Shaping a nanobody against a BlaI/MecI/CopY family regulator

The target is a transcriptional regulator of the BlaI/MecI/CopY family from Peptostreptococcus, and the sequence used here may be just one domain of it. The site is a largely polar surface of helices, loops and strands, with several acidic side chains.

Target sequence: MRGLLTKLSDREEDVMSILWNTDKSLTATEIFHCNEEISKNTIQVVLRNLLKKEYIKVSDVVYSGTTLSRSYTYLITAEEYAADQLQALKNSTFSFSHTAFYEYMKKYGNQDILDGIKKNA

Starting nanobody: QLQLVESGGGLVQPGGSLRLSCEASGSTSSINSVAWYRQAPGKQRELVAWILNNGMKYYADSVKGRFTISRDNAKNTVYLQMNSLRPEDTAIYYCAAYTRDGGVRSEHWGKGTPVTVSS

Predicted starting complex, target first:
């Protein structure tokens, strides 16, 4: 692994994206209803893997209809994941250019992110 | 400080419609998602509908097809359009916002707006 975080599959990223966009703890059923392209069975497998990879935790046990279900919340933030992906790429690229990266960010309308980084430096 | 004010509740006959509003003021840029909950007397509060900042929406099975959640970002307002209302929709409806500011996650609640569906 080139970054510090365990690598995610595409389906694992899809589930993490749902969790990152809500800040509400979610049951598997609630995750399914956010993206019904992923089957409930697949979501359960993905959640088990994300627990093992320590990207998420069980935050509570809640009623889902008449049954008790685990609810999940993220441990790794979207920003931490993004920064780790950048670090992994930077470590793997012999000629990584900070200037080229910056100019690309500006070109595609990321001035708010660039300003935020500058203010927190 | 984020504040949420619900409005639009009232008395309506079965089959009727109401539009609830949840107007947010204060630190609204930190809102990641907004949900409508309801609580009938003697029952637990239940999630009704929810809209994420990316536009994805969720509806409880009991309201799917009858209720629509929407957002007007210019007005910092989330709406719940409730059509084909039934007596079992009678409840106090609460708006909740889920925020993240400086890495800190919080939830904020309105005072609720009562809805009564009765002939």
């Amino acid at each position: 692994m080139r970054g510090l975080l365990t690598k995610l599959s595409d389906r694992e990223e899809d589930v993490m994206s749902i969790l990152w966009n809500t800040d509400k703890s979610l049951t598997a059923t609630e995750i399914f209803h956010c993206n019904e392209e992923i089957s409930k069975n697949t979501i359960q497998v993905v959640l088990r893997n994300l627990l093992k990879k320590e990207y998420i935790k069980v935050s509570d046990v809640v009623y889902s209809g008449t049954t008790l279900s685990r609810s999940y919340t993220y441990l790794i933030t979207a920003e931490e994941y993004a920064a780790d992906q950048l670090q992994a790429l930077k470590n793997s690229t012999f000629s990584f250019s900070h200037t080229a990266f910056y100019e690309y960010m500006k070109k595609y309308g990321n001035q708010d992110i660039l300003d935020g980084i500058k203010k927190n430096a | 400080q984020l504040q949420l004010v619900e409005s639009g509740g009232g008395l309506v006959q079965p089959g009727g419609s109401l539009r609830l509003s949840c107007e947010a003021s204060g630190s609204t840029s930190s809102i990641n998602s907004v949900a409508w909950y309801r609580q009938a007397p003697g029952k637990q509060r239940e999630l009704v509908a929810w809209i994420l900042n990316n536009g994805m929406k969720y509806y409880a099975d009991s309201v799917k097809g009858r209720f629509t959640i929407s957002r007007d970002n210019a007005k910092n307002t989330v709406y719940l359009q409730m059509n084909s209302l039934r007596p079992e929709d009678t409840a106090i409806y609460y708006c909740a916002a889920y925020t993240r500011d400086g890495g800190v996650r919080s939830e904020h609640w309105g005072k609720g707006t009562p809805v009564t569906v009765s002939s």

All structures and outcomes here are computed predictions of how the two proteins meet, and none is a laboratory measurement.

The starting nanobody uses all three binding loops. In CDR1, Asn32 and Ser33 hydrogen-bond to the target stretch from Trp20 to Asp23. In CDR2, Trp50, Leu52, Met56 and Tyr58 cover a patch that includes target Thr22, Leu26, His33 and Cys34. In CDR3, Tyr98 meets target Lys24, while Arg100 and Arg105 lie against target Asp23. Each round mutates the current lead, initially this design, and mutations carry forward only when the variant ranks higher.

Round 1 tests Tyr58→Asn + Arg105→Tyr. Tyr58 rests against target His33, while Arg105 contacts target Asp23 and Tyr74 and hydrogen-bonds to Thr73. The variant ranks lower. It has no reliable predicted placement, so its new contacts are unknown. Losing an aromatic ring at 58 or a positive charge at 105 could be responsible.

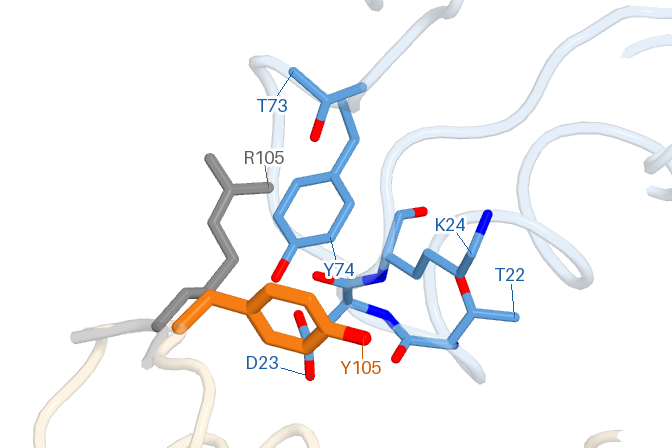
Arg105→Tyr is overlaid on the earlier pose, with the old side chain gray, the new one orange, and target residues including Asp23, Thr73 and Tyr74 blue. Throughout, dashed lines are the polar contacts of just the one model drawn; the description keeps to bonds found in a majority of the models.

Round 2 makes Ser33→Leu + Tyr58→Arg. Ser33 hydrogen-bonds to the backbone of target Thr22, and Tyr58 meets target His33. The pair is predicted to diminish binding, and leaves the pose uncertain. Leucine has no hydroxyl and may be too bulky so near the target backbone, though either mutation could be at fault.

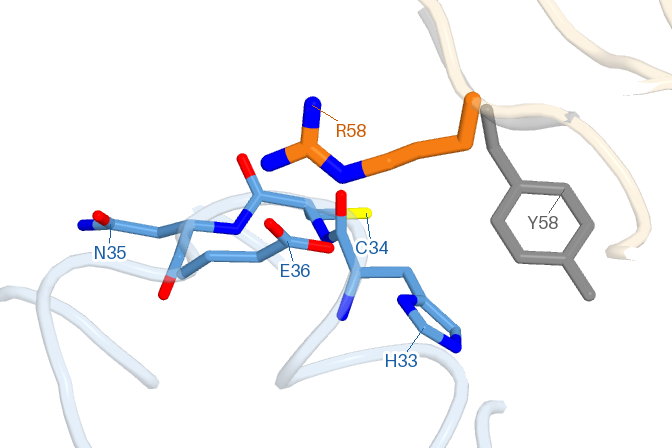
Tyr58→Arg is overlaid on the earlier pose near target His33, Cys34 and Glu36.

In round 3, Arg100→Asn + Arg105→Asn replaces both arginines that touch target Asp23. Arg100 also forms a salt bridge with target Glu79. The modelled interface deteriorates, with no dependable arrangement to inspect. Asparagine is short and neutral, so it probably complements this acidic patch less well.

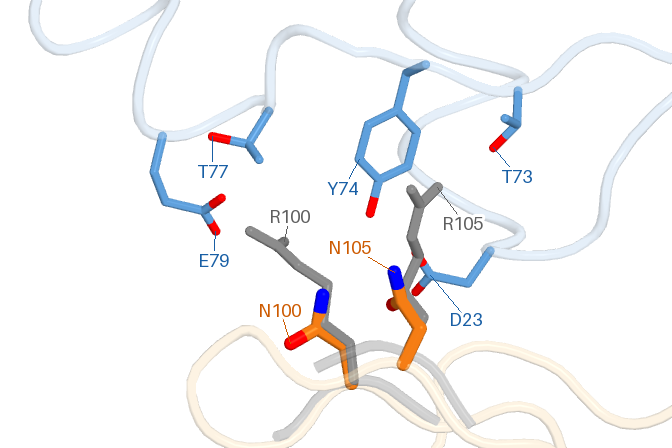
Arg100→Asn + Arg105→Asn is overlaid on the earlier pose near target Asp23, Tyr74 and Glu79.

Round 4 tries Trp50→Gln + Tyr98→Asp. Trp50 spreads across target Thr22, Lys24, Leu26 and Cys34, and Tyr98 also touches that lysine. These mutations are expected to hurt. The new contacts cannot be assigned, but both changes remove broad rings, which plausibly suit the hydrocarbon stem of a lysine better than small polar groups do.

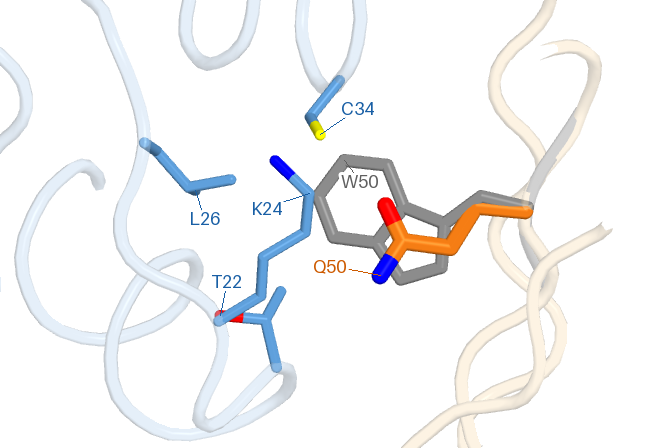
Trp50→Gln is overlaid on the earlier pose among target Thr22, Lys24, Leu26 and Cys34.

Round 5 combines Met56→Phe + Arg100→Asn. Met56 lies against target Cys34, and Arg100 pairs with target Glu79. The variant ranks lower and cannot be placed with confidence. The missing charge is again a suspect, although a rigid ring might also fit poorly where flexible methionine sits.

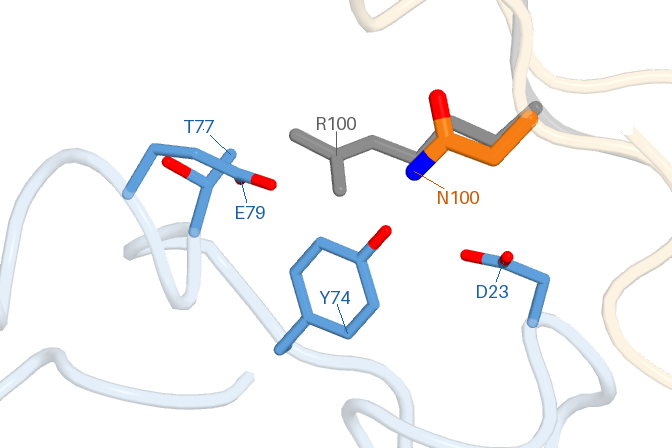
Arg100→Asn is overlaid on the earlier pose near target Asp23, Thr77 and Glu79.

Round 6 introduces Tyr58→Phe + Arg100→Phe, changing the residue beside target His33 and the one that reaches target Asp23 and Glu79. Predicted binding diminishes, and the geometry is unresolved. Position 58 loses only a hydroxyl while position 100 loses its charge, which makes the latter the likelier cause on chemical grounds.

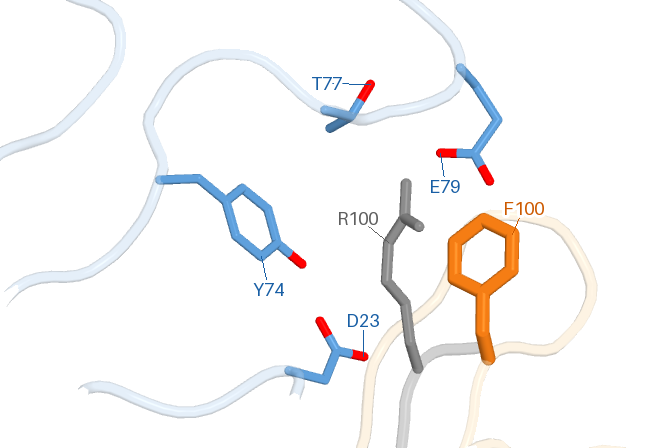
Arg100→Phe is shown with target Asp23, Tyr74, Thr77 and Glu79.

Round 7 brings Tyr98→Asp + Arg105→Phe. Tyr98 contacts target Lys24, and Arg105 reaches target Asp23, Thr73 and Tyr74. The modelled interface deteriorates, leaving no trustworthy pose. An aspartate might in principle pair with the lysine, but both mutations make CDR3 more negative beside an acidic surface, which may outweigh any such attraction.

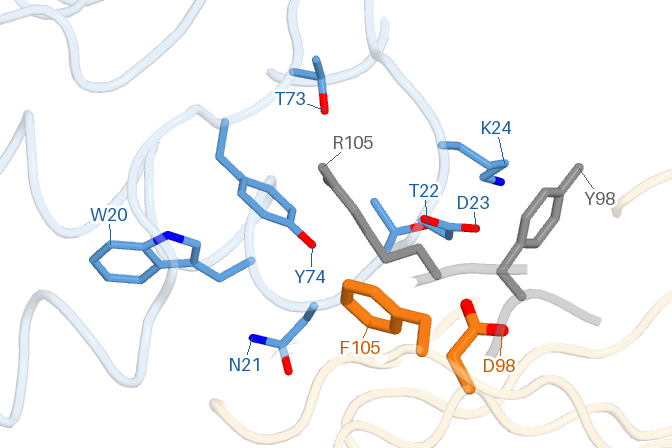
Tyr98→Asp + Arg105→Phe appears with target Asp23, Lys24, Thr73 and Tyr74.

Round 8 tests Leu52→Asn + Val104→Thr. Leu52 sits against target Asn21 and Thr22, while Val104 in CDR3 has no consistent target contact. The variant ranks far higher and becomes the current lead, with both mutations carried forward.

Asn52 keeps the leucine's contacts and adds a hydrogen bond to target Thr22, whereas Thr104 still has no regular partner. Nearby, binder Trp50 gains a hydrogen bond to target Glu30, and binder Ser33 and Asn54 settle against target Thr22 and Asn21, respectively. An amide plausibly suits these polar neighbours better than leucine does, although neither mutation is tested alone.

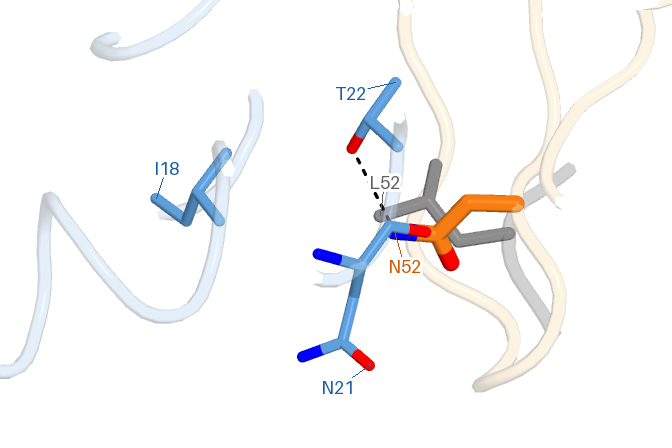
Leu52→Asn is shown with target Ile18, Asn21 and Thr22.

Round 9 makes Ser33→Tyr + Asn53→Ser. Ser33 lies against target Thr22 and bonds to its backbone, while Asn53 only grazes target Asn21. The pair is expected to hurt badly. No reliable pose emerges, but crowding by a tyrosine in the serine's close quarters is a reasonable guess.

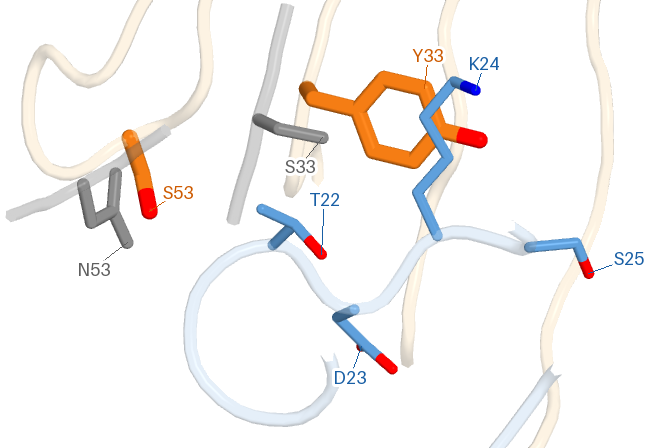
Ser33→Tyr + Asn53→Ser appears with target Thr22, Asp23, Lys24 and Ser25.

Round 10 tries Ser33→His + Trp50→Asn. Both original residues touch target Thr22, and Trp50 also reaches target Lys24, Leu26, Glu30 and Cys34. The modelled interface deteriorates sharply, and the new contacts are uncertain. Histidine may crowd position 33, while asparagine is probably too small to cover the tryptophan's patch.

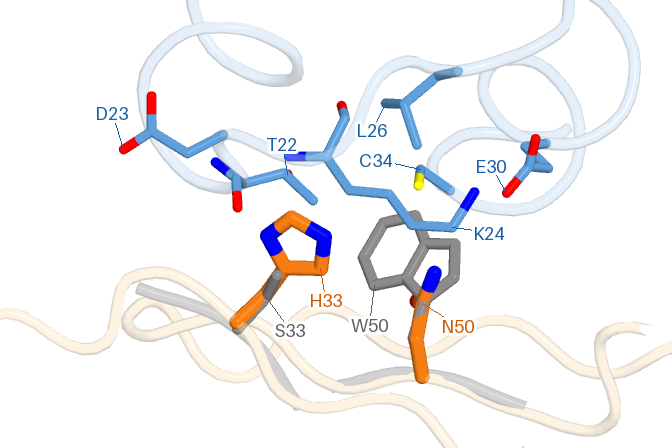
Ser33→His + Trp50→Asn is overlaid on the earlier pose near target Thr22, Lys24, Leu26 and Glu30.

In round 11, Asn52→Arg + Arg100→Ser replaces the residues that hydrogen-bond to target Thr22 and pair with target Glu79, respectively. This variant ranks far lower, without a dependable placement. The nanobody's net charge is unchanged, which suggests that the location and fit of an arginine matter more than its mere presence.

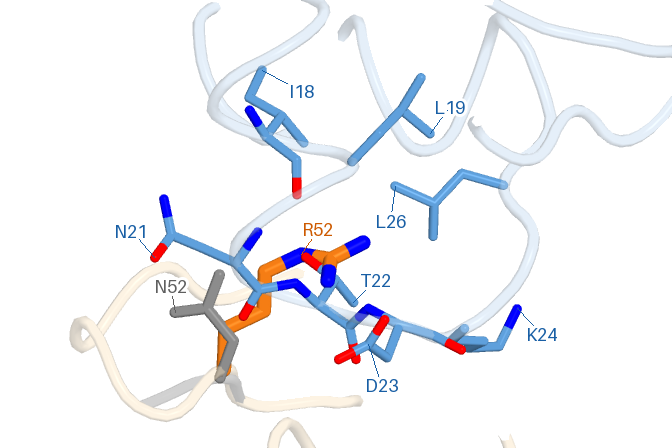
Asn52→Arg is overlaid on the earlier pose near target Ile18, Asn21 and Thr22.

Round 12 combines Arg100→Glu + Arg105→Lys. Arg100 contacts target Asp23 and Glu79, and Arg105 hydrogen-bonds to target Thr73 and the Tyr74 backbone. The pair is predicted to diminish binding greatly, and the pose is unresolved. Glutamate would probably be repelled by the target's acids, while lysine keeps the charge but lacks arginine's flat array of hydrogen-bond donors.

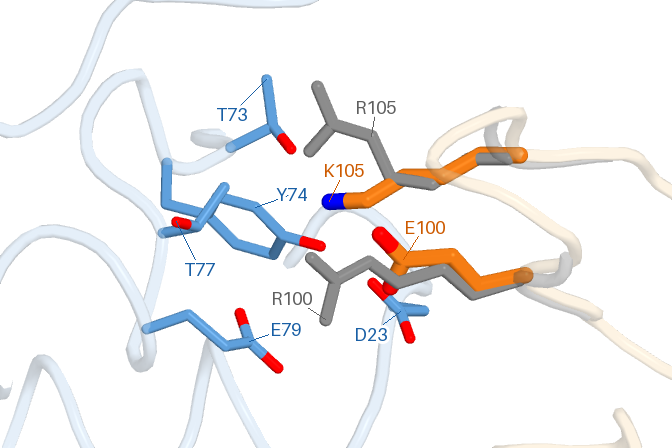
Arg100→Glu + Arg105→Lys is overlaid on the earlier pose near target Asp23, Thr73, Tyr74 and Glu79.

Round 13 introduces Asn52→Ser + Tyr58→Asp. Asn52 contacts target Asn21 and Thr22, and Tyr58 lies across target Glu30 and His33. The variant ranks lower. Ser52 only brushes its neighbours, binder Asn54 leaves target Asn21, and binder Arg105 loses its bond to the target Tyr74 backbone. Asp58 gains a hydrogen bond to target His33 but sits close to the like-charged Glu30. Repulsion and looser packing probably cost more than the new bond provides.

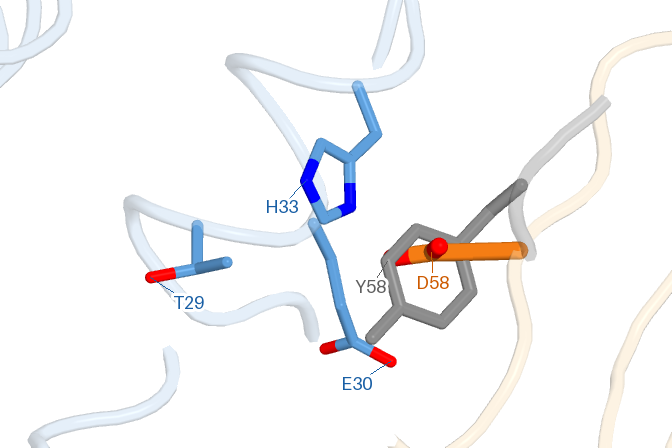
Tyr58→Asp is shown with target Thr29, Glu30 and His33.

Round 14 tests Asn32→Tyr + Lys57→Phe. Asn32 touches and hydrogen-bonds to target Asp23, while Lys57 has only glancing contact with target His33 and Cys34. The modelled interface deteriorates severely, and the nanobody's position becomes uncertain. A bulky ring may be unable to reproduce the asparagine's short polar contact, though the change at 57 could contribute.

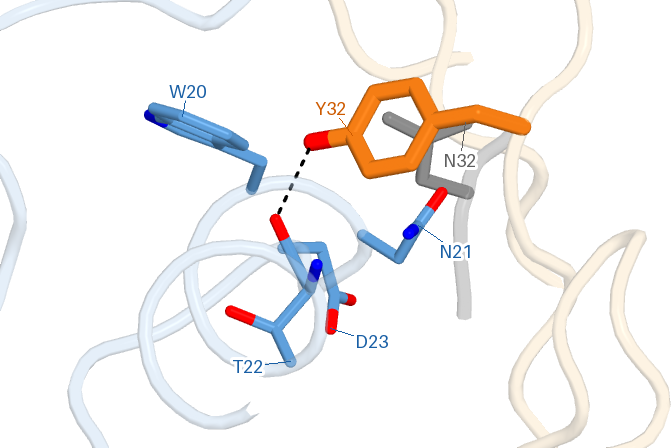
Asn32→Tyr appears with target Trp20, Asn21, Thr22 and Asp23.

Round 15 makes the single mutation Arg100→Thr, at the residue that leans on target Asp23 and forms the salt bridge with Glu79. It is expected to hurt a great deal. Thr100 hydrogen-bonds to target Asp23, but the salt bridge is gone, and binder Arg105 no longer packs against that aspartate. Here the effect belongs to one position, and it suggests that a short, neutral donor cannot replace arginine's reach and charge.

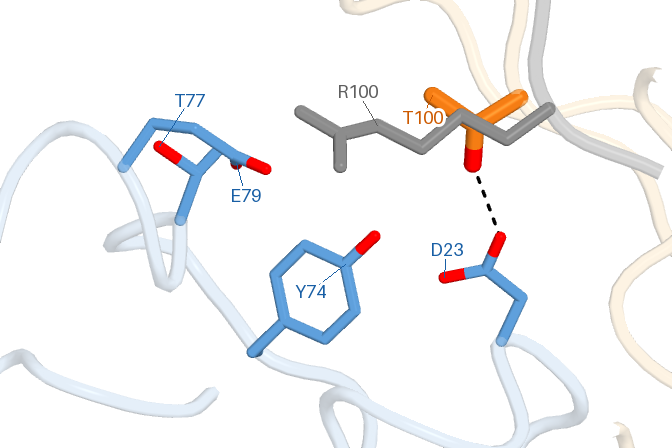
Arg100→Thr is shown with target Asp23, Tyr74, Thr77 and Glu79.

Round 16 tries Tyr59→Thr + Gly103→Phe. Tyr59 in CDR2 just skims target His33, and Gly103 in CDR3 makes no lasting contact. The pair is predicted to boost binding, and both mutations join the current lead.

Phe103 lies against target Thr77 and Glu80, while Thr59 has no persistent partner. The ring plausibly extends the interface over the nonpolar parts of those side chains, though the two mutations cannot be separated. Binder Asn52 loses its packing against target Asn21 and its hydrogen bond to Thr22, so that particular bond seems dispensable.

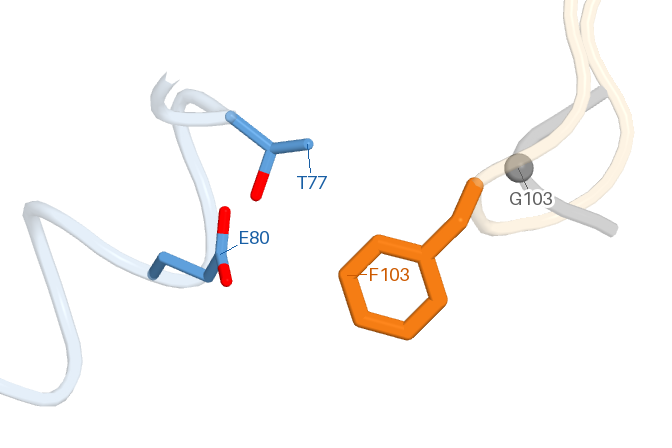
Gly103→Phe appears with target Thr77 and Glu80.

Round 17 combines Asn32→Tyr + Tyr58→Asn. Asn32 bonds to target Asp23, and Tyr58 covers target Glu30 and His33. The variant ranks far lower and has no reliable pose. The two positions have exchanged side chains, probably adding bulk where a small polar group fits and removing it where a ring is useful.

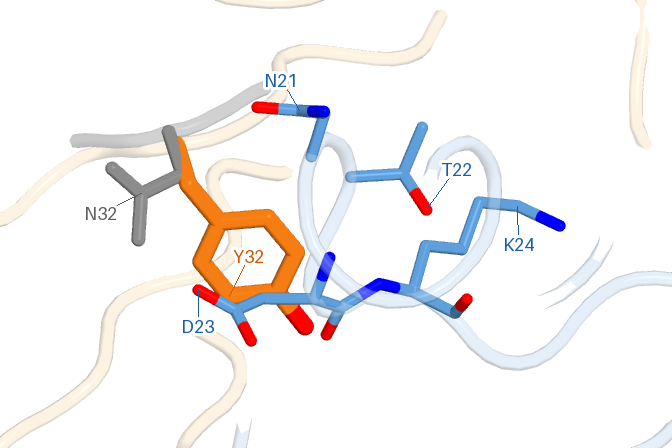
Asn32→Tyr is overlaid on the earlier pose near target Asn21, Thr22 and Asp23.

Round 18 makes Ser33→Thr, where the serine touches target Thr22 and hydrogen-bonds to its backbone. The modelled interface improves, and this variant becomes the current lead.

Thr33 keeps the backbone bond and now packs against target Lys24 instead. Threonine retains the hydroxyl and adds only a methyl group, so it may fill a space too tight for leucine, histidine or tyrosine. The gain comes even though binder Met56 loses a contact with target Ile18, and target Asp23 loses a salt bridge with binder Arg100 and packing with Arg105. The contacts therefore explain the result only partly.

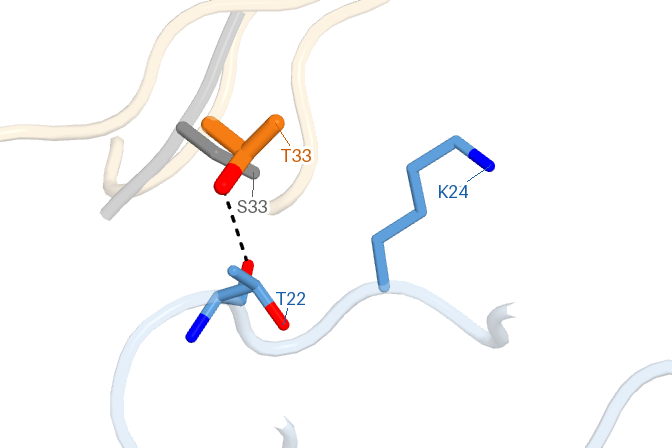
Ser33→Thr is shown with target Thr22 and Lys24.

Round 19 tests Thr33→Tyr + Arg105→Lys. Thr33 engages target Thr22 and Lys24, while Arg105 hydrogen-bonds to target Thr73 and the backbone of Tyr74. Predicted binding diminishes steeply, and the new contacts cannot be read with confidence. Crowding at 33 and poorer hydrogen bonding at 105 are both plausible causes.

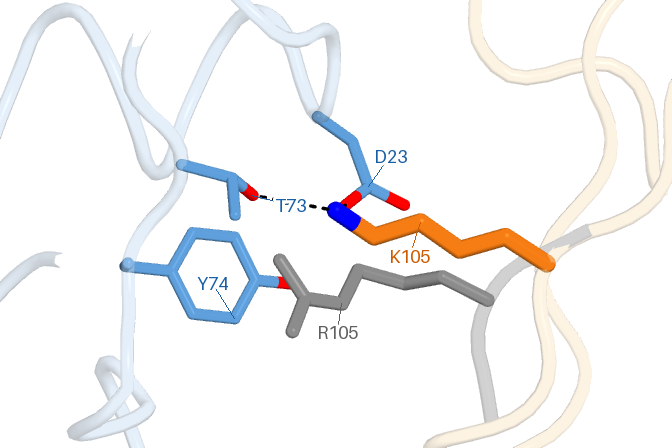
Arg105→Lys appears with target Asp23, Thr73 and Tyr74.

The best design overall is the lead from round 18. It carries Ser33→Thr + Leu52→Asn + Tyr59→Thr + Gly103→Phe + Val104→Thr, ranks far higher than the start, and has a confidently predicted interface.

Final nanobody: QLQLVESGGGLVQPGGSLRLSCEASGSTSSINTVAWYRQAPGKQRELVAWINNNGMKYTADSVKGRFTISRDNAKNTVYLQMNSLRPEDTAIYYCAAYTRDGFTRSEHWGKGTPVTVSS

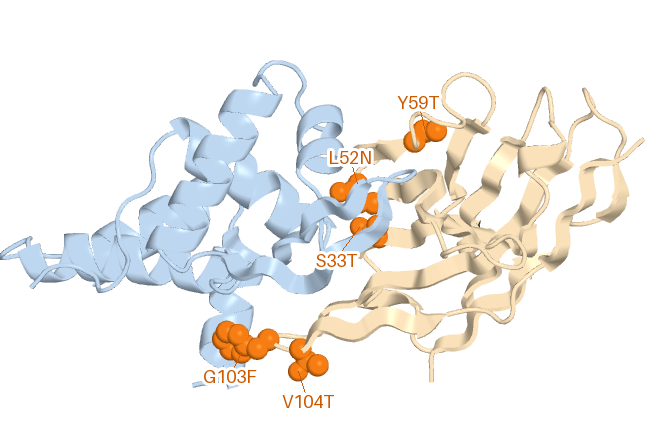
The final complex shows the target in pale blue and the nanobody in pale orange, with side chains that differ from the start as orange spheres.

Against the target stretch from Asn21 to Lys24, the predictions favor compact polar side chains. Binder Asn32, Thr33 and Asn52 all hydrogen-bond to the target backbone there, and Asn32 also bonds to target Asp23. The advantage of threonine over serine at 33 rests on a direct comparison.

Around this polar centre, the favored designs keep broad or nonpolar side chains: Trp50 across target Thr22, Lys24, Leu26 and Cys34, Met56 on target Cys34, Tyr58 over target Glu30 and His33, and Tyr98 beside target Lys24. Phe103 extends the cover to target Thr77 and Glu80. Framework Gln44 and Leu47 also touch the target, but their importance is untested.

At the acidic patch, the predictions favor arginine at binder position 100, paired with target Glu79. They also favor keeping Arg105 against target Thr73 and Tyr74, although that evidence comes only from paired mutations. They argue most directly against a short, neutral residue at 100. With less certainty, they disfavor bulky residues at binder positions 32 and 33, smaller polar replacements for the rings at 50, 58 and 98, and negative charge facing target Glu30 or Glu79.